Redesigning a minibinder, mutant by mutant

The target is a dinitrogenase iron-molybdenum cofactor biosynthesis domain-containing protein from Lachnospiraceae.

Target sequence: MIIAVTYDPDNKEVFQHFEETRFFKLYNIEKNVIIDSSVASTDGQGHCALAGILRRIGVNAVICGDIEDNALVTLAQLGIRVFDGVYGSCDEAAEQFAKGNLDCCESTANCDMEEARLA

Starting binder sequence: SEEEEAFIEYLLAALERFESLSEEELEELFAEAAERFEEFEERNGGNAGFADFAFHIFRFRFRSAMRRKQNQ

Predicted complex (target, then binder):
């Protein structure tokens, strides 16, 4: 399983503005264990193009901070699970995901978006 | 860019072959892909854009496939 966390290289924390992220930290997870990680860059543009690339190369989930509804819907329609509202260390967020401790949107698509609409 | 998109398409086509290839064939395919990525980086002054992102994922997939084949 491959996940992508929006990455701030200055402090190694989850970058809070999904649409502006210039880096992702990528994690390869097998059997609840992170077996590989690396930081990859983007050009910082074309978030629709990014979503398409994520789907095409098989990223299963995205961990991020704040994300616009349009980007969230786009990722969800492509079958990419989104764990938004995450802050702090990227490595810790990925570890929590690997352990199954980031499951707010796991059972329902776009759980934050559904909650916002119901509220 | 067109060159960036062409490289990503190359990686995607290669990924579809991973399950059918032998361990030795897969190592050869990865070596070819790594050479093409290095050439792409050099042509673009070290800035690979989305090709960098795609190659990192490609390498993860390669390592996972190698582990599966070695565990047979």
């Amino acid at each position: 399983m491959i996940i992508a966390v929006t990455y701030d290289p200055d402090n190694k924390e989850v970058f809070q503005h999904f649409e502006e992220t210039r880096f992702f930290k990528l994690y390869n997870i097998e059997k609840n264990v992170i077996i590989d990680s690396s930081v990859a860059s983007t050009d910082g543009q074309g978030h629709c193009a990014l979503a398409g690339i994520l789907r095409r190369i098989g990223v299963n989930a995205v961990i991020c901070g704040d994300i616009e509804d349009n980007a969230l819907v786009t990722l969800a329609q492509l079958g990419i699970r989104v764990f938004d509202g995450v802050y702090g260390s990227c490595d810790e967020a990925a570890e929590q995901f690997a352990k199954g401790n980031l499951d707010c949107c796991e059972s329902t698509a776009n759980c934050d978006m559904e909650e916002a609409r119901l509220a | 860019s067109e060159e960036e998109e062409a490289f990503i398409e190359y990686l995607l086509a290669a990924l579809e072959r991973f399950e059918s290839l032998s361990e030795e064939e897969l190592e050869e395919l990865f070596a070819e892909a790594a050479e093409r990525f290095e050439e792409f980086e050099e042509r673009n002054g070290g800035n690979a854009g989305f090709a960098d992102f795609a190659f990192h994922i490609f390498r993860f997939r390669f390592r996972s496939a190698m582990r599966r084949k070695q565990n047979q």

All structures and binding effects here come from computation rather than measurement.

Q: Does changing the binder's glutamate 5 to lysine, aspartate 52 to glutamate and phenylalanine 60 to glutamine compromise binding?

A: Yes, predicted binding falls sharply, and the starting design remains the current lead. There, Glu5 forms a salt bridge with target Arg56, Asp52 hydrogen bonds to the backbone of target Ser41, and Phe60 covers a patch including target Ile2 and Leu26. The mutant cannot be placed reliably, so charge repulsion and lost hydrophobic packing are only possible causes.

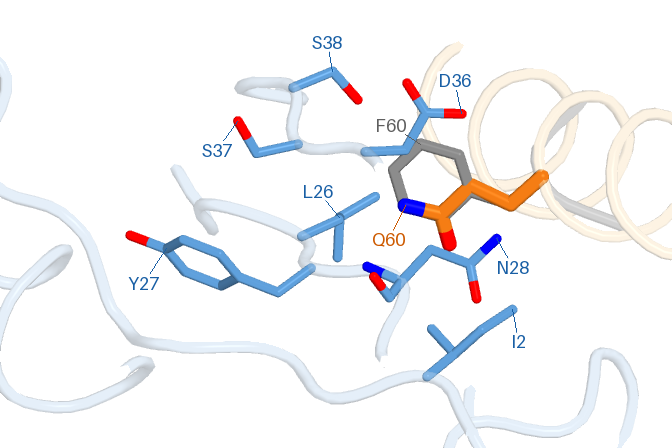
Phenylalanine 60 (gray) to glutamine (orange), overlaid on the earlier pose near target Ile2, Leu26 and Asn28 (blue). These views use one predicted model apiece and draw its polar contacts as dashes; some don't hold up in repeat predictions, and the text doesn't count them.

Q: How does the binder fare with phenylalanine 50 to tyrosine, isoleucine 57 to tyrosine, phenylalanine 60 to asparagine and arginine 63 to glutamate?

A: It is predicted to underperform badly and is dropped. No dependable pose emerges. Binder Ile57 and Phe60 normally share target Ile2 and Leu26, which may suit polar groups poorly, and Glu63 could repel target Asp36, the partner of Arg63.

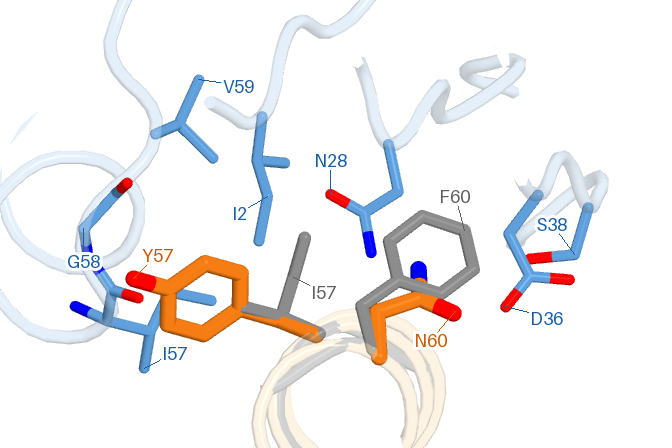
Phenylalanine 60 to asparagine and isoleucine 57 to tyrosine, overlaid on the earlier pose near target Ile2, Asn28 and Ile57.

Q: Does phenylalanine 60 to leucine leave binding intact?

A: Yes, and predicted binding improves, making this the current lead. Leu60 keeps target Ile2, Leu26, Asp36 and Ser37, trading Tyr27 and Asn28 for Ser38. A smaller side chain that is still hydrophobic seems to fit these strands better.

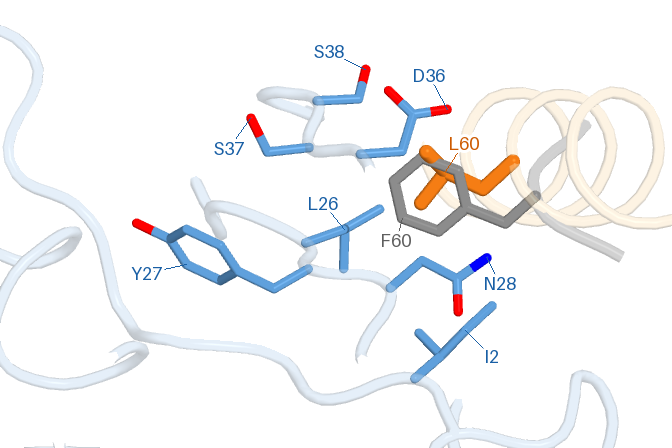
Phenylalanine 60 to leucine, beside target Ile2, Leu26 and Ser38.

Q: What is the call on phenylalanine 50 to tyrosine: keep, cut or indifferent?

A: Indifferent; computed binding is flat, so Phe50 stays. Tyrosine still rests against target Leu50 and Ile53, and adds hydrogen bonds to the backbone of target Gln45 and Gly46. Lost packing, including against target Thr42 and Ala49, may offset them.

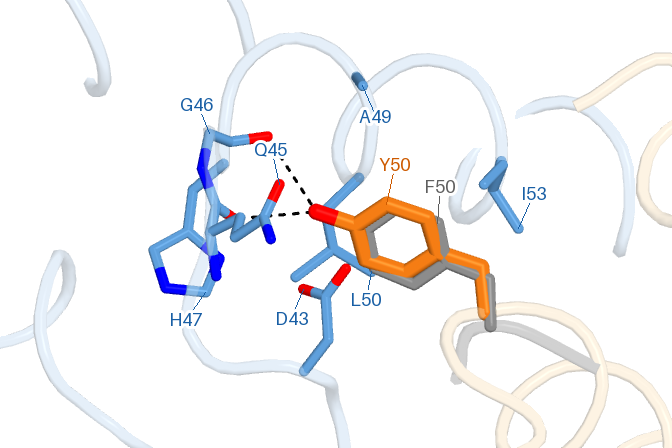
Phenylalanine 50 to tyrosine, near target Gln45, Gly46, Leu50 and Ile53.

Q: Is complex formation favoured or disfavoured by glutamate 9 to alanine, asparagine 47 to glutamine, aspartate 52 to asparagine and arginine 63 to proline?

A: Disfavoured in the prediction, so the mutant is discarded. Glu9's salt bridge to target Arg56 disappears, as does Arg63's to target Asp36, and proline may distort the binder's third helix. Contacts at positions 47 and 52 hardly change.

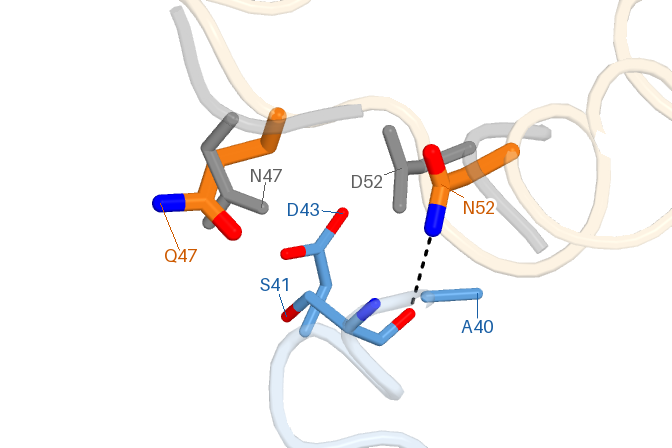
Aspartate 52 to asparagine and asparagine 47 to glutamine, near target Ser41 and Asp43.

Q: Does aspartate 52 to asparagine alone compromise binding?

A: No, it is predicted to match the current lead, which stays. Either side chain hydrogen bonds to the backbone of target Ser41, suggesting the charge is dispensable.

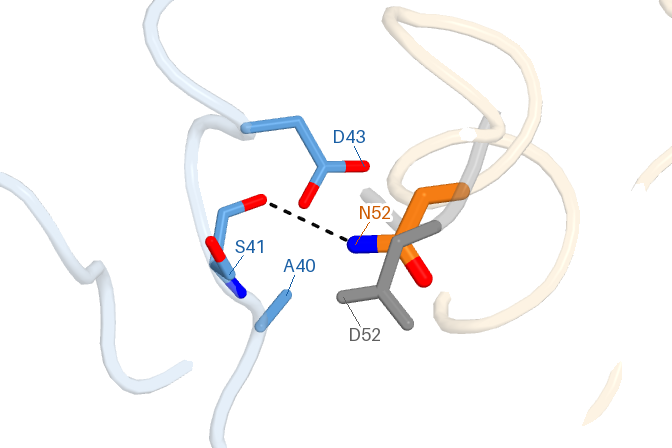
Aspartate 52 to asparagine, beside target Ala40, Ser41 and Asp43.

Q: How do isoleucine 8 to valine, arginine 61 to lysine, arginine 63 to phenylalanine and arginine 67 to glutamine affect the binder?

A: The mutant is expected to underperform and is set aside. Lys61 touches target Ile2 but lacks Arg61's hydrogen bonds to the backbone of target Ile57 and Gly58, while Phe63 gives up the bridge to target Asp36. These losses plausibly matter more than the marginal contacts at positions 8 and 67.

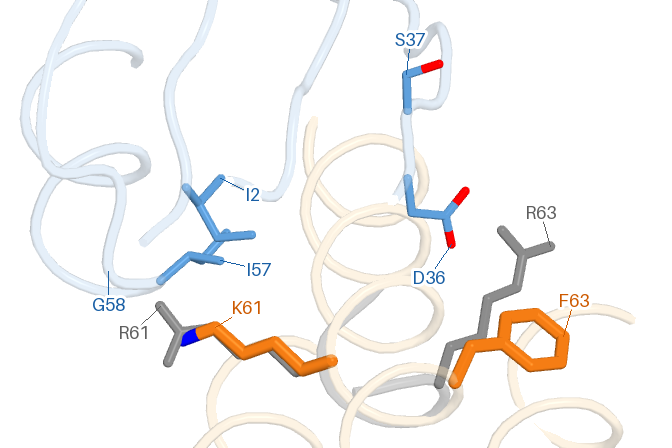
Arginine 61 to lysine and arginine 63 to phenylalanine, near target Ile2, Asp36 and Gly58.

Q: Does binding survive histidine 56 to threonine, isoleucine 57 to phenylalanine and leucine 60 to tyrosine?

A: No, predicted binding is severely impaired, and none is kept. The mutant has no trustworthy pose. Threonine may be too short for His56's hydrogen bonds to target Ser38 and Val39, and the new rings may crowd target Leu26.

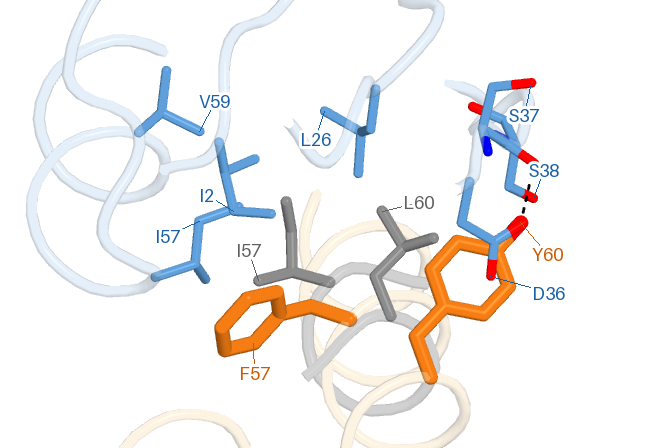
Leucine 60 to tyrosine and isoleucine 57 to phenylalanine, near target Ile2, Leu26 and Ile57.

Q: Keep, cut or indifferent: leucine 12 to valine, phenylalanine 50 to tyrosine and serine 64 to alanine?

A: Indifferent; modelled binding is level, and the current lead stands. Val12 retains target Arg56 and Ile57. Tyr50 gains a hydrogen bond to the backbone of target Gln45, while Ser64's bond to target Glu30 and Glu9's bridge to target Arg56 go. Gains and losses may cancel.

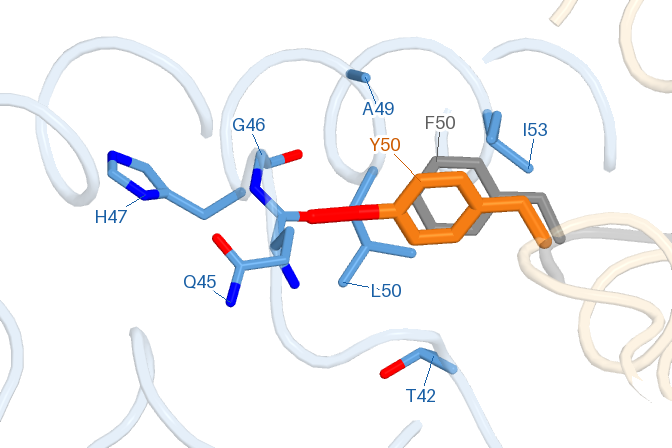
Phenylalanine 50 to tyrosine, beside target Thr42, Gln45 and Leu50.

Q: Do phenylalanine 50 to tyrosine, arginine 61 to glutamine and arginine 63 to glutamine favour or disfavour the complex?

A: They are predicted to disfavour it and are dropped. Again the hydrogen bonds to target Ile57 and Gly58 and the bridge to target Asp36 vanish. Since Tyr50 alone is neutral, suspicion falls on losing one or both arginines.

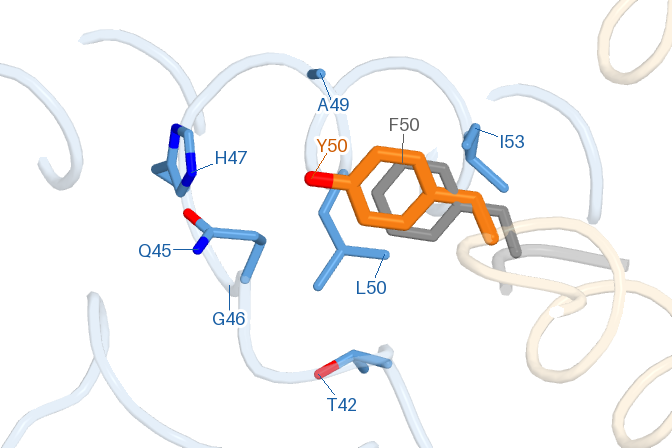
Phenylalanine 50 to tyrosine, near target Gln45, Ala49 and Ile53.

Q: Does leucine 12 to valine alone compromise binding?

A: No, computed binding matches the current lead, so Leu12 stays. The shorter valine keeps target Arg56 but lets go of target Ile57, while binder Ile8 picks up target Ile53, perhaps compensating.

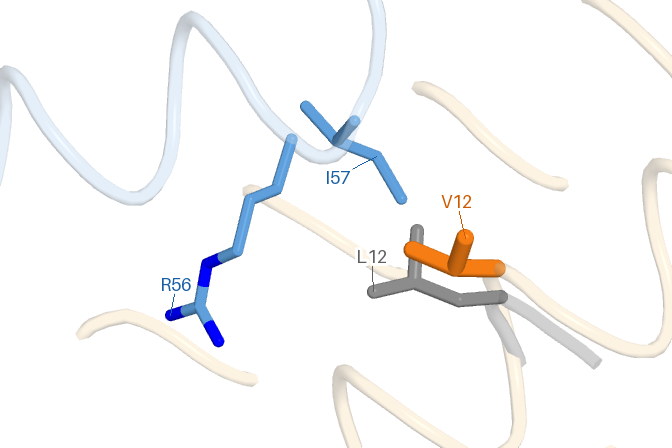
Leucine 12 to valine, beside target Arg56 and Ile57.

Q: How does a mutant with glutamate 4 to arginine, phenylalanine 50 to tyrosine and aspartate 52 to asparagine compare?

A: It is predicted to outperform the current lead and takes its place. The contacts do not explain why: Arg4 has no stable partner, Tyr50 retains only target Ile53, and Asn52 keeps the bond to target Ser41. The latter two replacements are neutral singly, so Arg4 or the combination may be responsible.

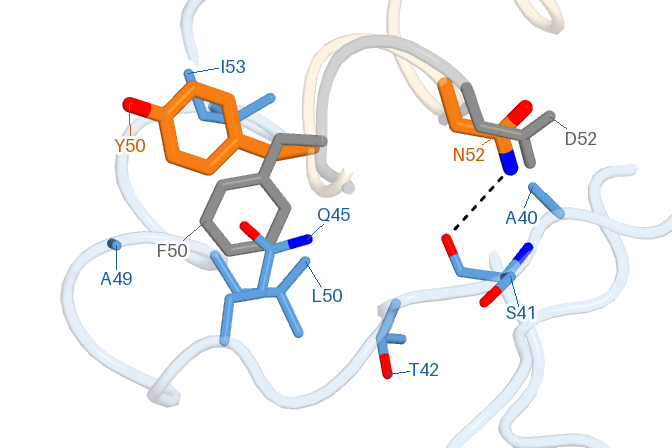
Phenylalanine 50 to tyrosine and aspartate 52 to asparagine, near target Ser41 and Ile53.

Q: Does phenylalanine 30 to tyrosine leave binding intact?

A: Yes, predicted binding is essentially untouched, and Phe30 stays. Neither ring engages the target from this site on the binder's second helix.

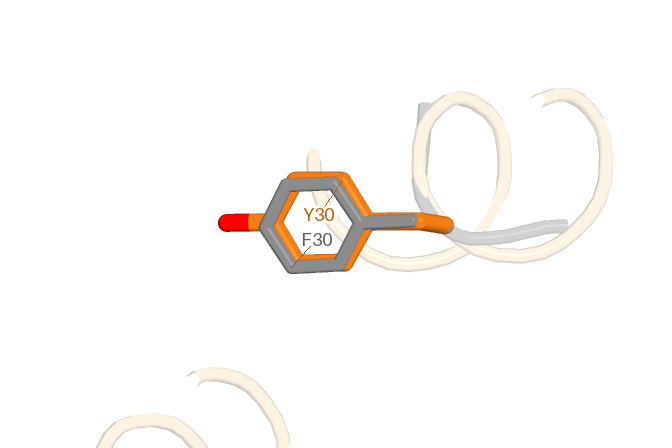
Phenylalanine 30 to tyrosine, with no target residue close by.

Q: What is the call on glutamate 35 to arginine, asparagine 47 to arginine and serine 64 to alanine?

A: Keep all three; predicted binding improves. The contacts offer no clear reason. Position 35 makes no lasting contact, Arg47 only grazes target Asp43 where Asn47 packs against it, and Ala64 loses the hydrogen bond to target Glu30. Added positive charge might suit this acidic target, or alanine might steady the helix.

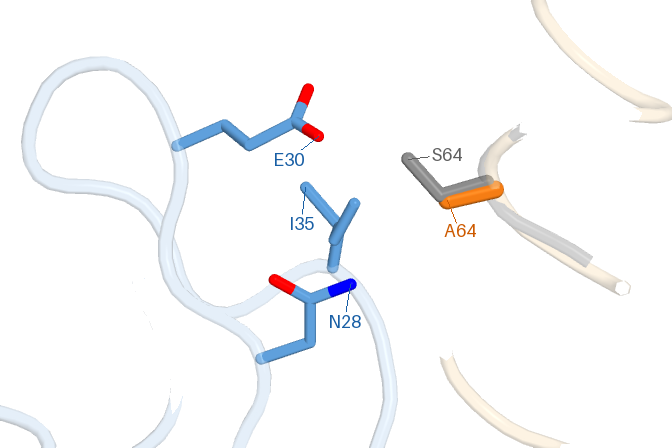
Serine 64 to alanine, near target Asn28, Glu30 and Ile35.

Q: Is complex formation favoured or disfavoured by phenylalanine 53 to leucine?

A: Favoured in the prediction, and this becomes the current lead. Phe53 presses into a largely hydrophobic patch including target Phe24, Leu26, Leu50 and Leu54, whereas Leu53 makes only light contacts. That does not explain the gain, though the ring may be too bulky to fit comfortably.

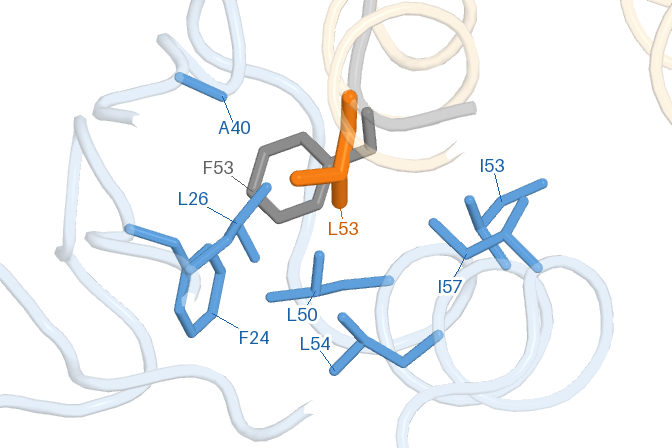
Phenylalanine 53 to leucine, among target Phe24, Leu26, Leu50 and Leu54.

Q: Does glutamate 9 to aspartate compromise binding?

A: No, it is expected to match the current lead, which keeps Glu9. The shorter acid still bridges to target Arg56, so exact length seems unimportant.

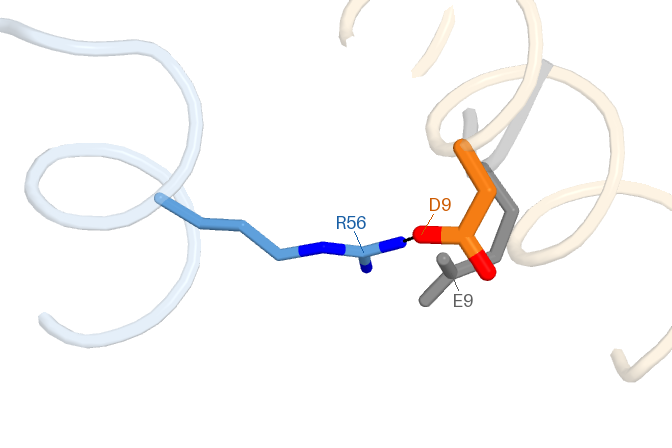
Glutamate 9 to aspartate, beside target Arg56.

Q: How do arginine 4 to glutamine, glutamate 16 to alanine, alanine 48 to glycine and isoleucine 57 to valine affect binding?

A: The prediction is a tie, and none is adopted. Val57 loses target Ile2 but holds target Leu26 and Ile57. Gly48 preserves a backbone hydrogen bond to target Asp43, which needs no side chain, and positions 4 and 16 make little or no contact either way.

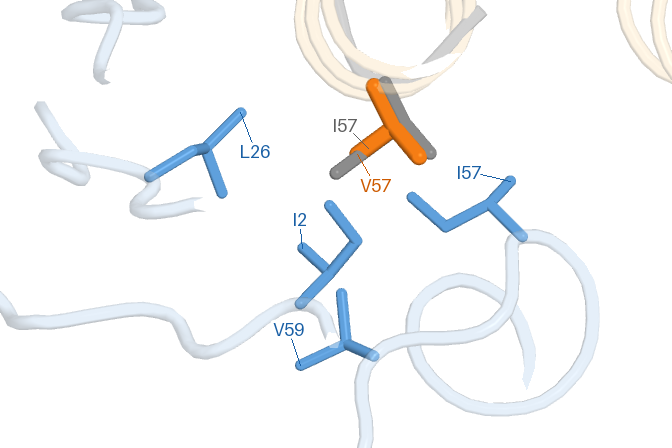
Isoleucine 57 to valine, near target Ile2, Leu26 and Ile57.

Q: Is binding intact after alanine 13 to glutamate, glutamate 42 to arginine, arginine 47 to glutamate and asparagine 52 to aspartate?

A: Yes, computed binding hardly moves, and the current lead stays. Asp52 adds a hydrogen bond to target Ser41, while the other new side chains find no steady partner. Target Asp43 trades bonds to the binder's loop backbone for a salt bridge with Arg4, possibly an even exchange.

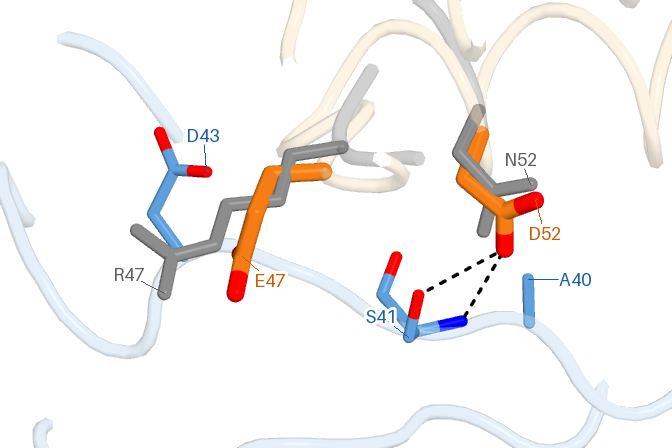
Asparagine 52 to aspartate and arginine 47 to glutamate, near target Ser41 and Asp43.

Q: Keep, cut or indifferent: leucine 12 to valine, leucine 15 to methionine, phenylalanine 18 to leucine and isoleucine 57 to valine?

A: Keep all four; predicted binding improves. Val12 and Met15 now nestle against target Ile57, which the leucines touch faintly at most. Val57 preserves its predecessor's contacts, and position 18 stays off the interface. Better hydrophobic coverage is plausible, though no single replacement can take the credit.

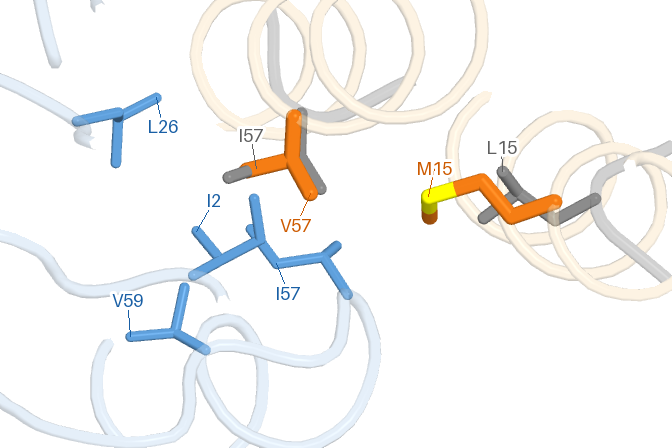
Isoleucine 57 to valine and leucine 15 to methionine, near target Ile2, Leu26 and Ile57.

That mutant is the best overall, with a confidently modelled interface and far better predicted binding than the start.

Final sequence: SEEREAFIEYLVAAMERLESLSEEELEELFAEAARRFEEFEERNGGRAGYANLAFHVFRLRFRAAMRRKQNQ

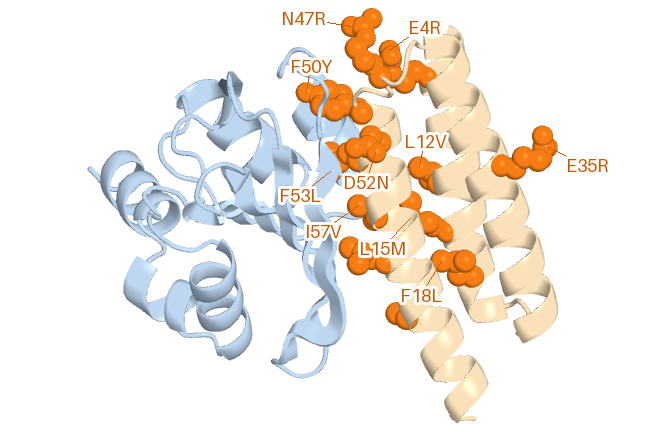
The final complex, with the target pale blue, the binder pale orange and side chains that differ from the start as orange spheres.

The predictions favour a binder whose third helix lays modest aliphatic side chains, here Leu53, Val57 and Leu60, across the target's hydrophobic Ile2, Phe24, Leu26 and Ile57. Isoleucine also serves at binder position 57, and Val12 and Met15 extend the packing from the first helix. Position 50 accepts phenylalanine or tyrosine against target Leu50 and Ile53.

Around that core, the favoured designs keep acids at positions 5 and 9 for target Arg56, aspartate or asparagine at 52 for target Ser41, His56 for target Ser38, Arg61 for the backbone of target Gly58, and Arg63 for target Asp36.

The predictions argue against polar side chains at binder position 60, aromatic rings at 57, and giving up Arg61 or Arg63. Every mutant with such a change fares worse, although each carries other replacements that may share the blame.